# Tuning a nanobody against RsfS

The target is the ribosomal silencing factor RsfS from a Caldisericota bacterium.

Target sequence: MEKDYKKLVRIAARNLYNKQAENVFIYDVRNVSPFFDWVLVATGKNETHLRALLESLVEEMEKNFLSPHHIEGEEGKRWVVIDYKGFVVHIFLPEVRRYYEFDRIFEGMKKLRFVYRK

Starting nanobody, numbered sequentially along the chain: QVQLQESGGGLVQAGGSLRLSCKASGIIDRINTMTWYRQAPGKERELVALIYSNGRALTVDSVKGRFTISRDNVQNTVYLEMNNLKPEDTAVYYCNALRYNSFRNYWGQGTQVTVSS

In silico complex, binder last:
């Protein structure tokens, strides 16, 4: 089944941005992963906000006929990973994202732009 | 608590191969993501590869096509197969196990990989 994961990851990013996630980026990983085309990263301000972001994202992607293939870390709400097959979403608390220097993994990779509203 | 034991490092000629292993023991049902990092002398630690509990993975661009991360959830072991090694791959390689829920990290003591030119 061919899905337009580029379109879908942009919908996901816009949903997170519109729900006030911080530092929302999409990285092009097609050259470094046999599994994913895109990695979406975002920051939730606190555990309550991160949970709300996760719930909103899952609901939005269901409206686009895409259910999570795999979710990790959902019970702790400090770092959640949602695997949508063609892309993976990472939602972090700020201190967790800084500790792992996660964005440096993608240094030199292109970012995919998405449209968002103010 | 979780213990990580690394093995498989050593001295190898450029173009050669090594297979690193990292075995986790202890409270392993709370460990989701496992990673390999490396640190060359005078350099910052850098992530090399990351593998999720479902076996899907990411590798950094600098090792694309040469390194493969995999895991065996029955043996609680993560592997890093390193092919076509280059002198710039020389580093201490560290295994990390991450518990998403508690911000607790478990690190191995590291294994030296030295690639001679």
């Amino acid at each position: 089944m061919e899905k337009d994961y580029k379109k879908l990851v942009r919908i996901a990013a816009r949903n997170l941005y519109n729900k006030q996630a911080e530092n929302v980026f999409i990285y092009d990983v097609r050259n470094v992963s046999p599994f994913f085309d895109w990695v979406l990263v975002a920051t939730g301000k606190n555990e309550t906000h991160l949970r709300a972001l996760l719930e909103s994202l899952v609901e939005e992607m269901e409206k686009n006929f895409l259910s999570p293939h795999h979710i990790e870390g959902e019970e702790g709400k400090r770092w959640v990973v949602i695997d949508y097959k063609g892309f993976v979403v990472h939602i972090f608390l700020p201190e967790v994202r800084r500790y792992y220097e996660f964005d440096r993994i993608f240094e030199g990779m292109k970012k995919l732009r998405f449209v968002y509203r103010k | 608590q979780v213990q990580l034991q690394e093995s498989g490092g050593g001295l190898v000629q450029a173009g050669g191969s090594l297979r690193l292993s990292c075995k986790a023991s202890g409270i392993i049902d709370r460990i989701n993501t496992m990673t390999w990092y490396r640190q060359a002398p005078g350099k910052e630690r850098e992530l090399v590869a990351l593998i999720y509990s479902n076996g899907r993975a990411l590798t950094v661009d600098s090792v694309k096509g040469r390194f493969t991360i995999s895991r065996d959830n029955v043996q609680n072991t993560v592997y890093l197969e390193m092919n076509n090694l280059k002198p710039e791959d020389t580093a201490v390689y560290y295994c990390n196990a991450l518990r998403y829920n508690s911000f607790r990290n478990y690190w191995g003591q590291g294994t030296q990989v030295t690639v001679s030119s």

All structures here are computed, and every change in binding is a model's prediction rather than a measurement.

1. In the binder's CDR2, Y52 rests against target F36, E72, V81, V88 and H90 and hydrogen-bonds to H90, while S53 hydrogen-bonds to target H70 and E72. Do Y52N and S53E together hold the target more firmly? No, far less firmly, by prediction, and the model cannot settle on a pose. Losing the ring and putting an acid beside E72 could both contribute. The starting sequence remains the working design.

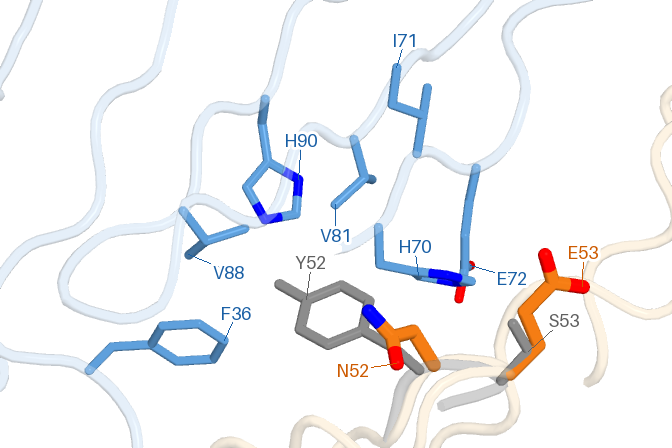
Y52N and S53E laid onto the earlier pose near target F36, H70, E72 and H90, with old side chains gray, new ones orange and target residues blue. Throughout, dashed lines are the polar contacts of just the one model drawn; only those that persist from model to model count as bonds in the text.

2. Would Y52F alone hurt binding? It keeps the binder's ring but removes the hydroxyl available to bond with target H90. Yes, it is predicted to hurt badly, leaving no reliable pose. The site is largely hydrophobic, yet a ring alone is not enough, which suggests that the bond to H90 helps fix the binder in place. Y52 stays.

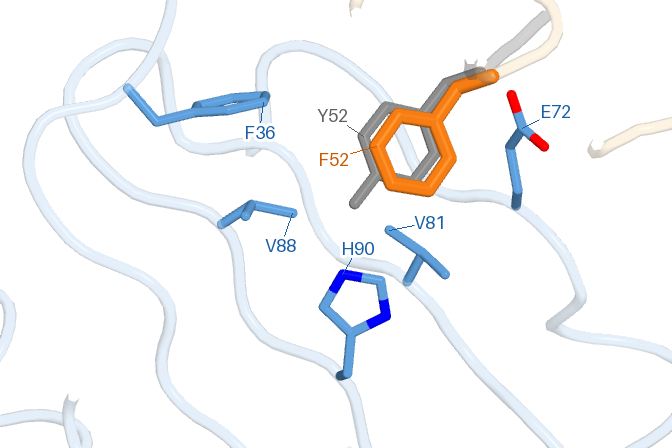
Y52F among target F36, E72, V81, V88 and H90.

3. In CDR3, binder N101 hydrogen-bonds to the backbone of target G76, and binder F103 lies against target R78 and V96. Does pairing N101Y with F103Y leave binding unchanged? Yes, the prediction is about the same. Y101 finds no lasting partner, but Y103 takes over the bond to G76 and still touches R78, so one may compensate for the other. Neither is kept.

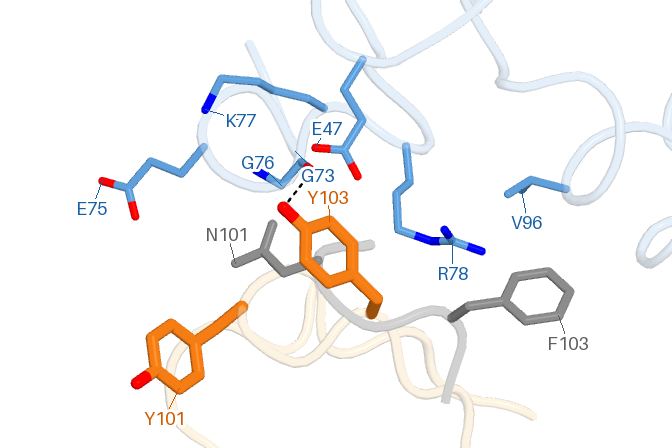
N101Y and F103Y near target G76, R78 and V96.

4. Binder Y100 hydrogen-bonds to target E72 and leans on G73, while binder F103 meets target R78 and V96. Do Y100F and F103Y make the binder less effective? No, it is predicted to be about equally effective. F100 gives up the hydrogen bond but adds target W79 and V81, and Y103 retains only R78. Binder L58 and T59 each lose a contact too. Gains and losses seem to balance, and the working design is unchanged.

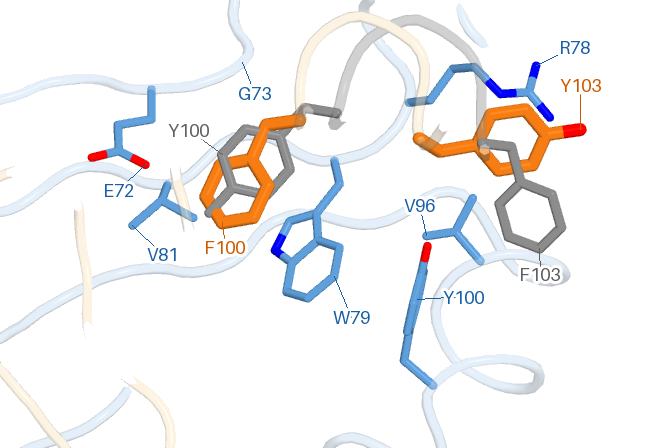
Y100F and F103Y beside target E72, R78, W79 and V81.

5. Binder R56 forms a salt bridge with target D83, hydrogen-bonds to the backbone of F35 and K85, and lies along F36. Binder Y100 bonds to target E72. Is complex formation favored or disfavored by R56S with Y100F? Disfavored, the model predicts, and the pose becomes uncertain. Since F100 was tolerated in the previous variant, suspicion falls on serine, which has neither arginine's reach nor its charge. The pair is dropped.

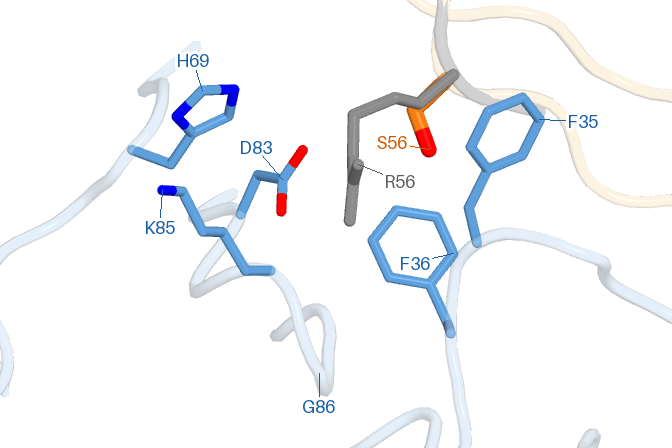
R56S laid onto the earlier pose, near target F35, F36, D83 and K85.

6. Binder N101 bonds to the backbone of target G76, and binder N105 sits against target Y99 and Y100. Is the grip any firmer with N101D and N105E? No, it is computed to be about as firm as before. D101 only grazes G76 and R78, whereas E105 accepts hydrogen bonds from both target tyrosines. This may be an even trade, and neither substitution carries forward.

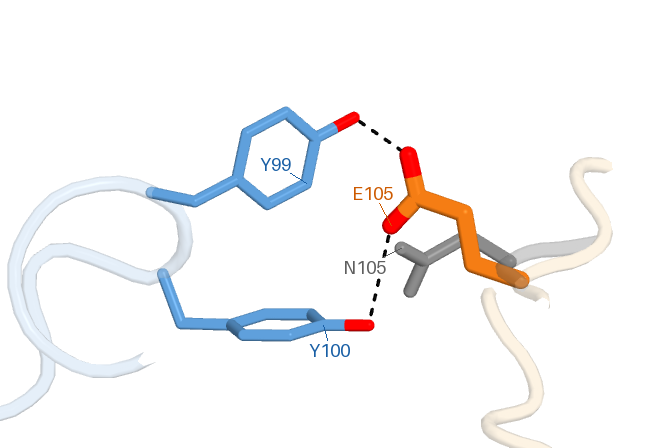
N105E next to target Y99 and Y100.

7. Would Y100F by itself hurt, given that the binder's tyrosine hydrogen-bonds to target E72 and touches G73? No, the model expects no real effect. The ring stays against E72 and G73 and adds W79 and V81, so nonpolar packing plausibly replaces the bond. Unlike the hydroxyl of Y52, this one appears dispensable, which also points to R56S as the trouble in variant 5. The working design keeps its tyrosine.

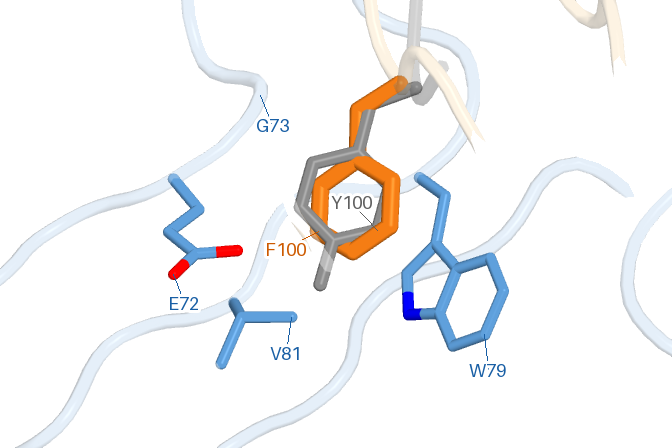
Y100F with target E72, G73, W79 and V81.

8. Binder A57 uses its backbone to hydrogen-bond with target S33. Does A57M leave binding unchanged? Yes, essentially unchanged in the prediction. The backbone bond survives, and methionine reaches target P34 and F35. Meanwhile binder T33 loses its bond to E72, R56 its bond to the F35 backbone, and D61 its contact with V32. Those losses may cancel the extra packing, and A57 remains.

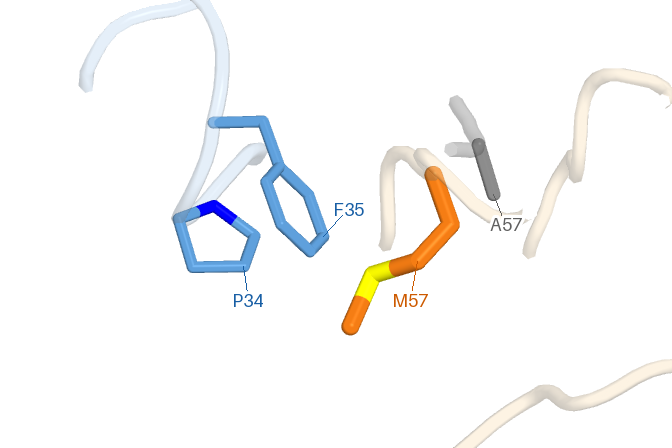
A57M against target P34 and F35.

9. Binder T33, in CDR1, hydrogen-bonds to target E72, and binder R56 links target D83 with F35, F36 and K85. Do T33K and R56G make the binder less effective? Yes, predicted binding is much weaker, with no dependable pose. Lysine might seem a natural partner for E72, but glycine removes the whole side chain at 56. The result fits a need for that arginine, though T33K may share the blame. Both are discarded.

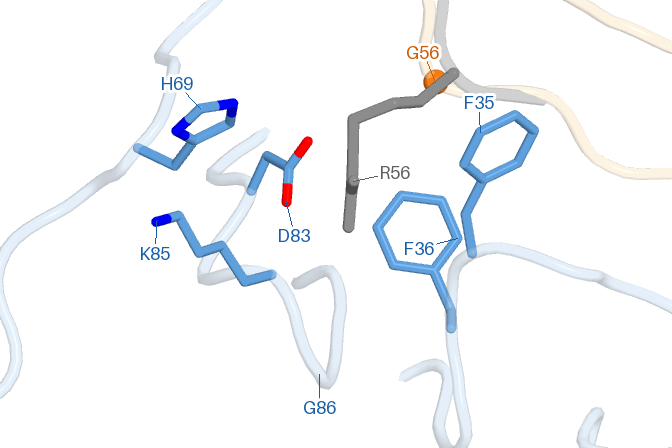
R56G laid onto the earlier pose, near target F35, F36, D83 and K85.

10. Binder Y52 fills the site around target V88 and H90, and binder L58 nestles against target F36 and V39. Do Y52A and L58K favor or disfavor the complex? They strongly disfavor it in the model, which finds no convincing placement. Alanine would leave the tyrosine's site empty, and lysine would bring a charge onto a greasy surface. Either could be enough, and the working design stands.

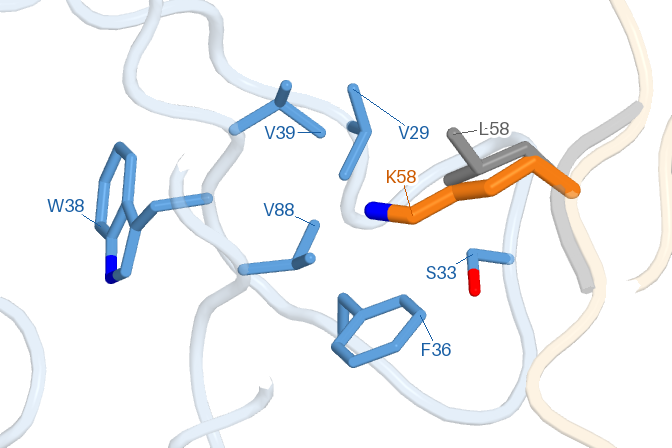
L58K laid onto the earlier pose, among target V29, F36 and V39.

11. Binder T33 bonds to target E72, while binder N54 touches target H70 and bonds to D83. Do T33M and N54T give a firmer hold? Yes, the predicted hold is firmer, and this becomes the working design. M33 reaches target W79 and F102, and T54 keeps H70 but gives up D83. Binder S53 loses some hydrogen bonds and Y52 leaves E72, while A57 gains target F35 and L58 gains V29 and S33. Nonpolar packing may be worth more than the lost bonds, but the credit belongs to the pair.

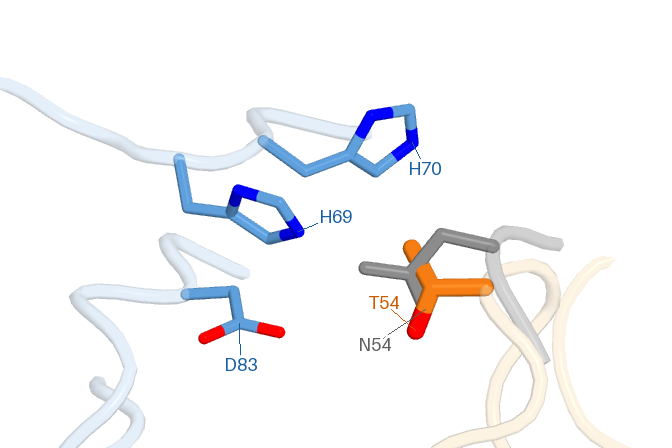
N54T near target H69, H70 and D83.

12. Binder Y52 still bonds to target H90, and binder L58 now touches target V29, S33 and F106. Would Y52F with L58F hurt? Yes, it is predicted to hurt severely, and no trustworthy pose emerges. Y52F alone had a similar effect on the starting design, so the missing hydroxyl could account for this, and we learn little about L58F. Neither is adopted.

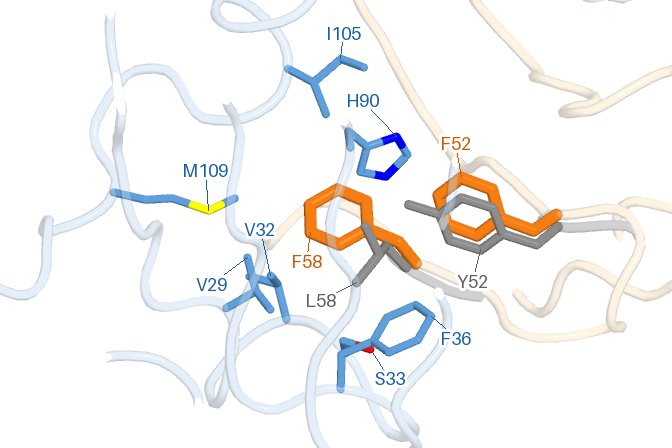
Y52F and L58F with target V29, S33, F36 and H90.

13. Binder N32, in CDR1, only brushes target E72 in the working design. Does N32E leave binding unchanged? No, predicted binding goes down. The longer side chain contacts E72 and V81, but brings its negative charge close to that of E72. Repulsion probably outweighs the added contact, so the neutral asparagine stays.

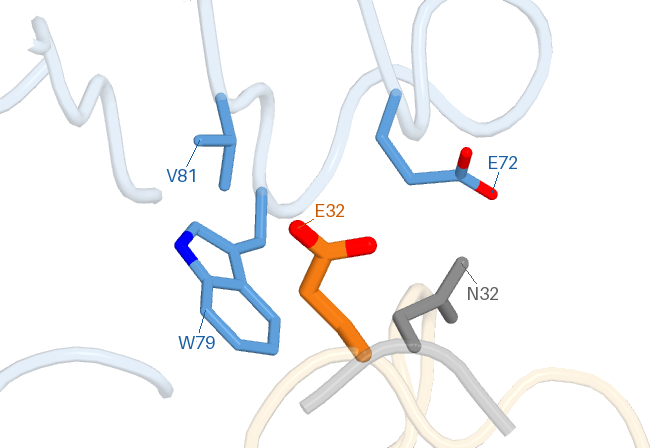
N32E beside target E72, W79 and V81.

14. Binder T54 rests against target H70. Does T54P make the binder less effective? Yes, far less effective by prediction, and the model loses confidence in the pose. Asparagine and threonine both fit here, but proline lacks a backbone NH and restricts the chain. It may distort the CDR2 turn that presents Y52 and R56. T54 is retained.

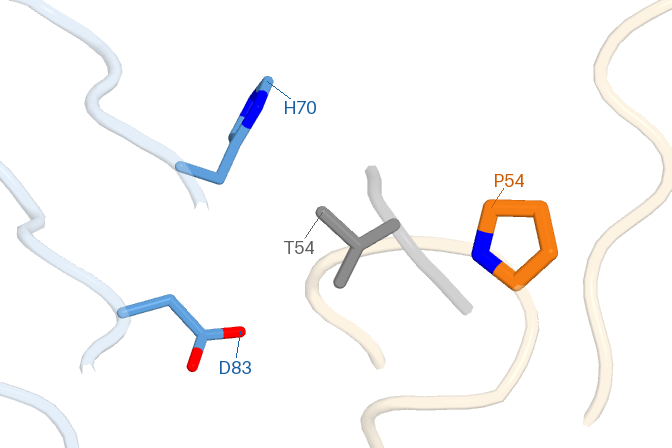
T54P laid onto the earlier pose, near target H70 and D83.

15. Binder N101 now makes only glancing contact with target G73, E75, G76 and R78. Is the complex favored or disfavored by N101L? It is predicted to be disfavored, so N101 stays. Leucine settles against E75, while binder L58 and F103 lose contacts and F103 and V60 gain others. This polar, glycine-rich loop may suit a purely nonpolar side chain poorly. Tyrosine and aspartate, both able to hydrogen-bond, were tolerated in earlier pairs.

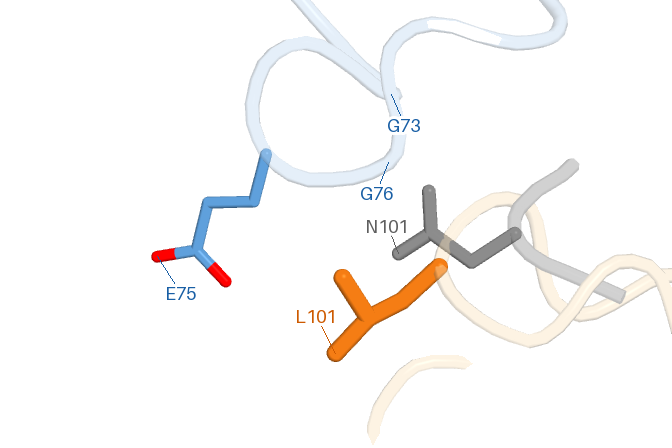
N101L by target G73, E75 and G76.

16. Binder S53 hydrogen-bonds to target E72. Does S53K make the binder hold on more firmly? No, less firmly, the model predicts, and the pose is in doubt. An opposite charge is evidently no guarantee of a salt bridge. Lysine may simply be too long for the space beside target H70 and E72, as glutamate may have been in variant 1. Serine stays.

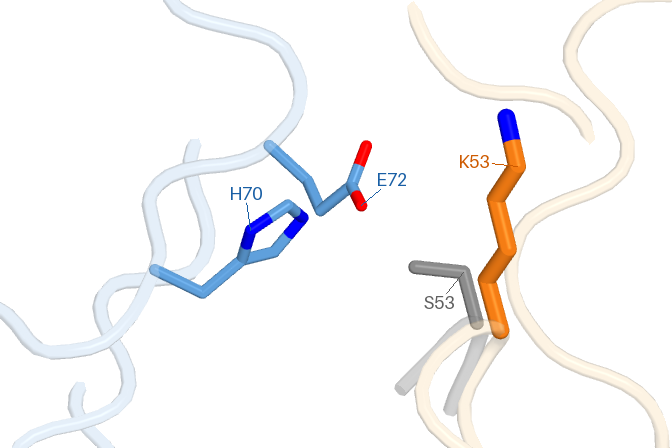
S53K near target H70 and E72.

17. Binder G55 just grazes target F35, while binder F103 touches target R78 and makes a backbone hydrogen bond to target Y100. Would G55E with F103V hurt? No, it should help a great deal, according to the model, and both enter the working design. E55 still only grazes F35, and V103 keeps R78 without the backbone bond. The contacts do not explain the gain, and neither substitution can be credited alone.

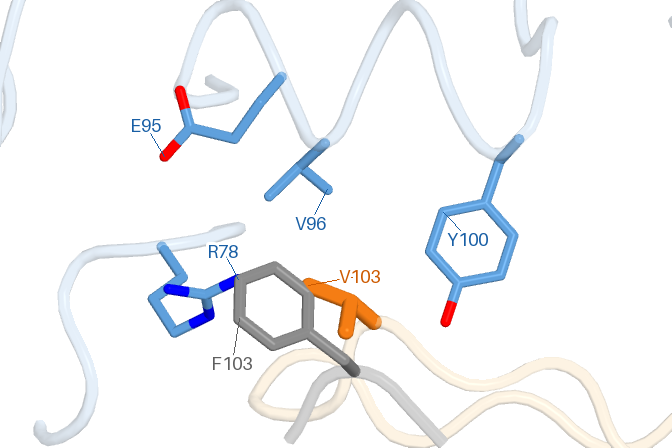
F103V near target R78, E95, V96 and Y100.

18. Binder R30, in CDR1, forms a salt bridge with target E72 in the working design. Does R30Y leave binding unchanged? Yes, predicted binding is about level. Tyrosine lies against E72 and hydrogen-bonds to it, and binder M33 picks up target Y100. A neutral donor seems able to stand in for the charge here. With no clear gain, R30 is kept.

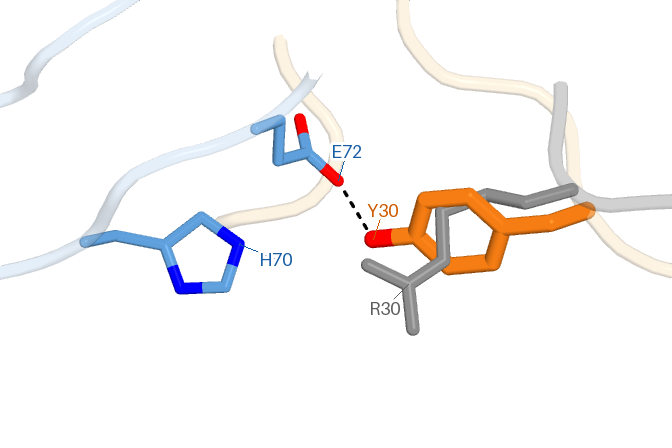
R30Y next to target H70 and E72.

19. Binder R104, in CDR3, has only slight contact with target Y100. Does R104E make the binder less effective? No, it is predicted to be more effective, and the substitution is kept. E104 has no persistent target contact, so any benefit is probably indirect. Binder L50 gains target F102, V60 gains I105, and K64 trades N31 for V32, while L58 loses V29. A small shift in seating or a change in overall charge could be responsible.

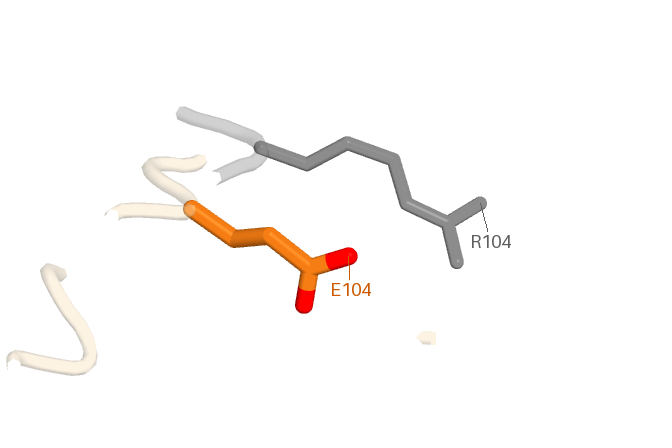
R104E with the old binder laid onto the new pose, and no target residue close enough to be drawn.

The best design carries T33M, N54T, G55E, F103V and R104E. It is predicted to bind far better than the starting nanobody, with a confidently modeled interface.

Final sequence: QVQLQESGGGLVQAGGSLRLSCKASGIIDRINMMTWYRQAPGKERELVALIYSTERALTVDSVKGRFTISRDNVQNTVYLEMNNLKPEDTAVYYCNALRYNSVENYWGQGTQVTVSS

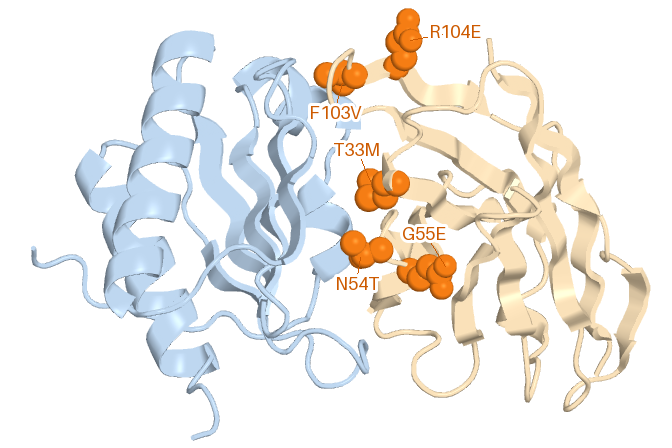
The whole final complex, with the target pale blue, the binder pale orange and the side chains that differ from the start as orange spheres.

So what does RsfS want from a binder? Above all, the predictions favor an intact CDR2. Binder position 52 calls for tyrosine, with its ring against target F36, V81 and V88 and its hydroxyl available to H90. Arginine at 56 supplies a salt bridge to target D83 and lies along F35, F36 and K85, although it was only ever replaced in paired substitutions. Between them, the model prefers a small serine at 53, bonding to target E72, and accepts threonine at 54 against H70.

Around that core, the favored design offers nonpolar side chains to nonpolar patches. Binder M33, L98 and Y100 meet target W79, L50 meets F102, L58 meets F106, and L47 and V60 meet I105. Either tyrosine or phenylalanine serves at binder position 100, while 101 appears to prefer a polar side chain facing the target's G73 to G76 loop. The predictions also favor E55 with V103, and glutamate at 104, for reasons the contacts leave unclear.

They argue against losing the hydroxyl at binder position 52, shortening R56, and placing lysine at 53, proline at 54, leucine at 101 or an acid at 32 beside target E72.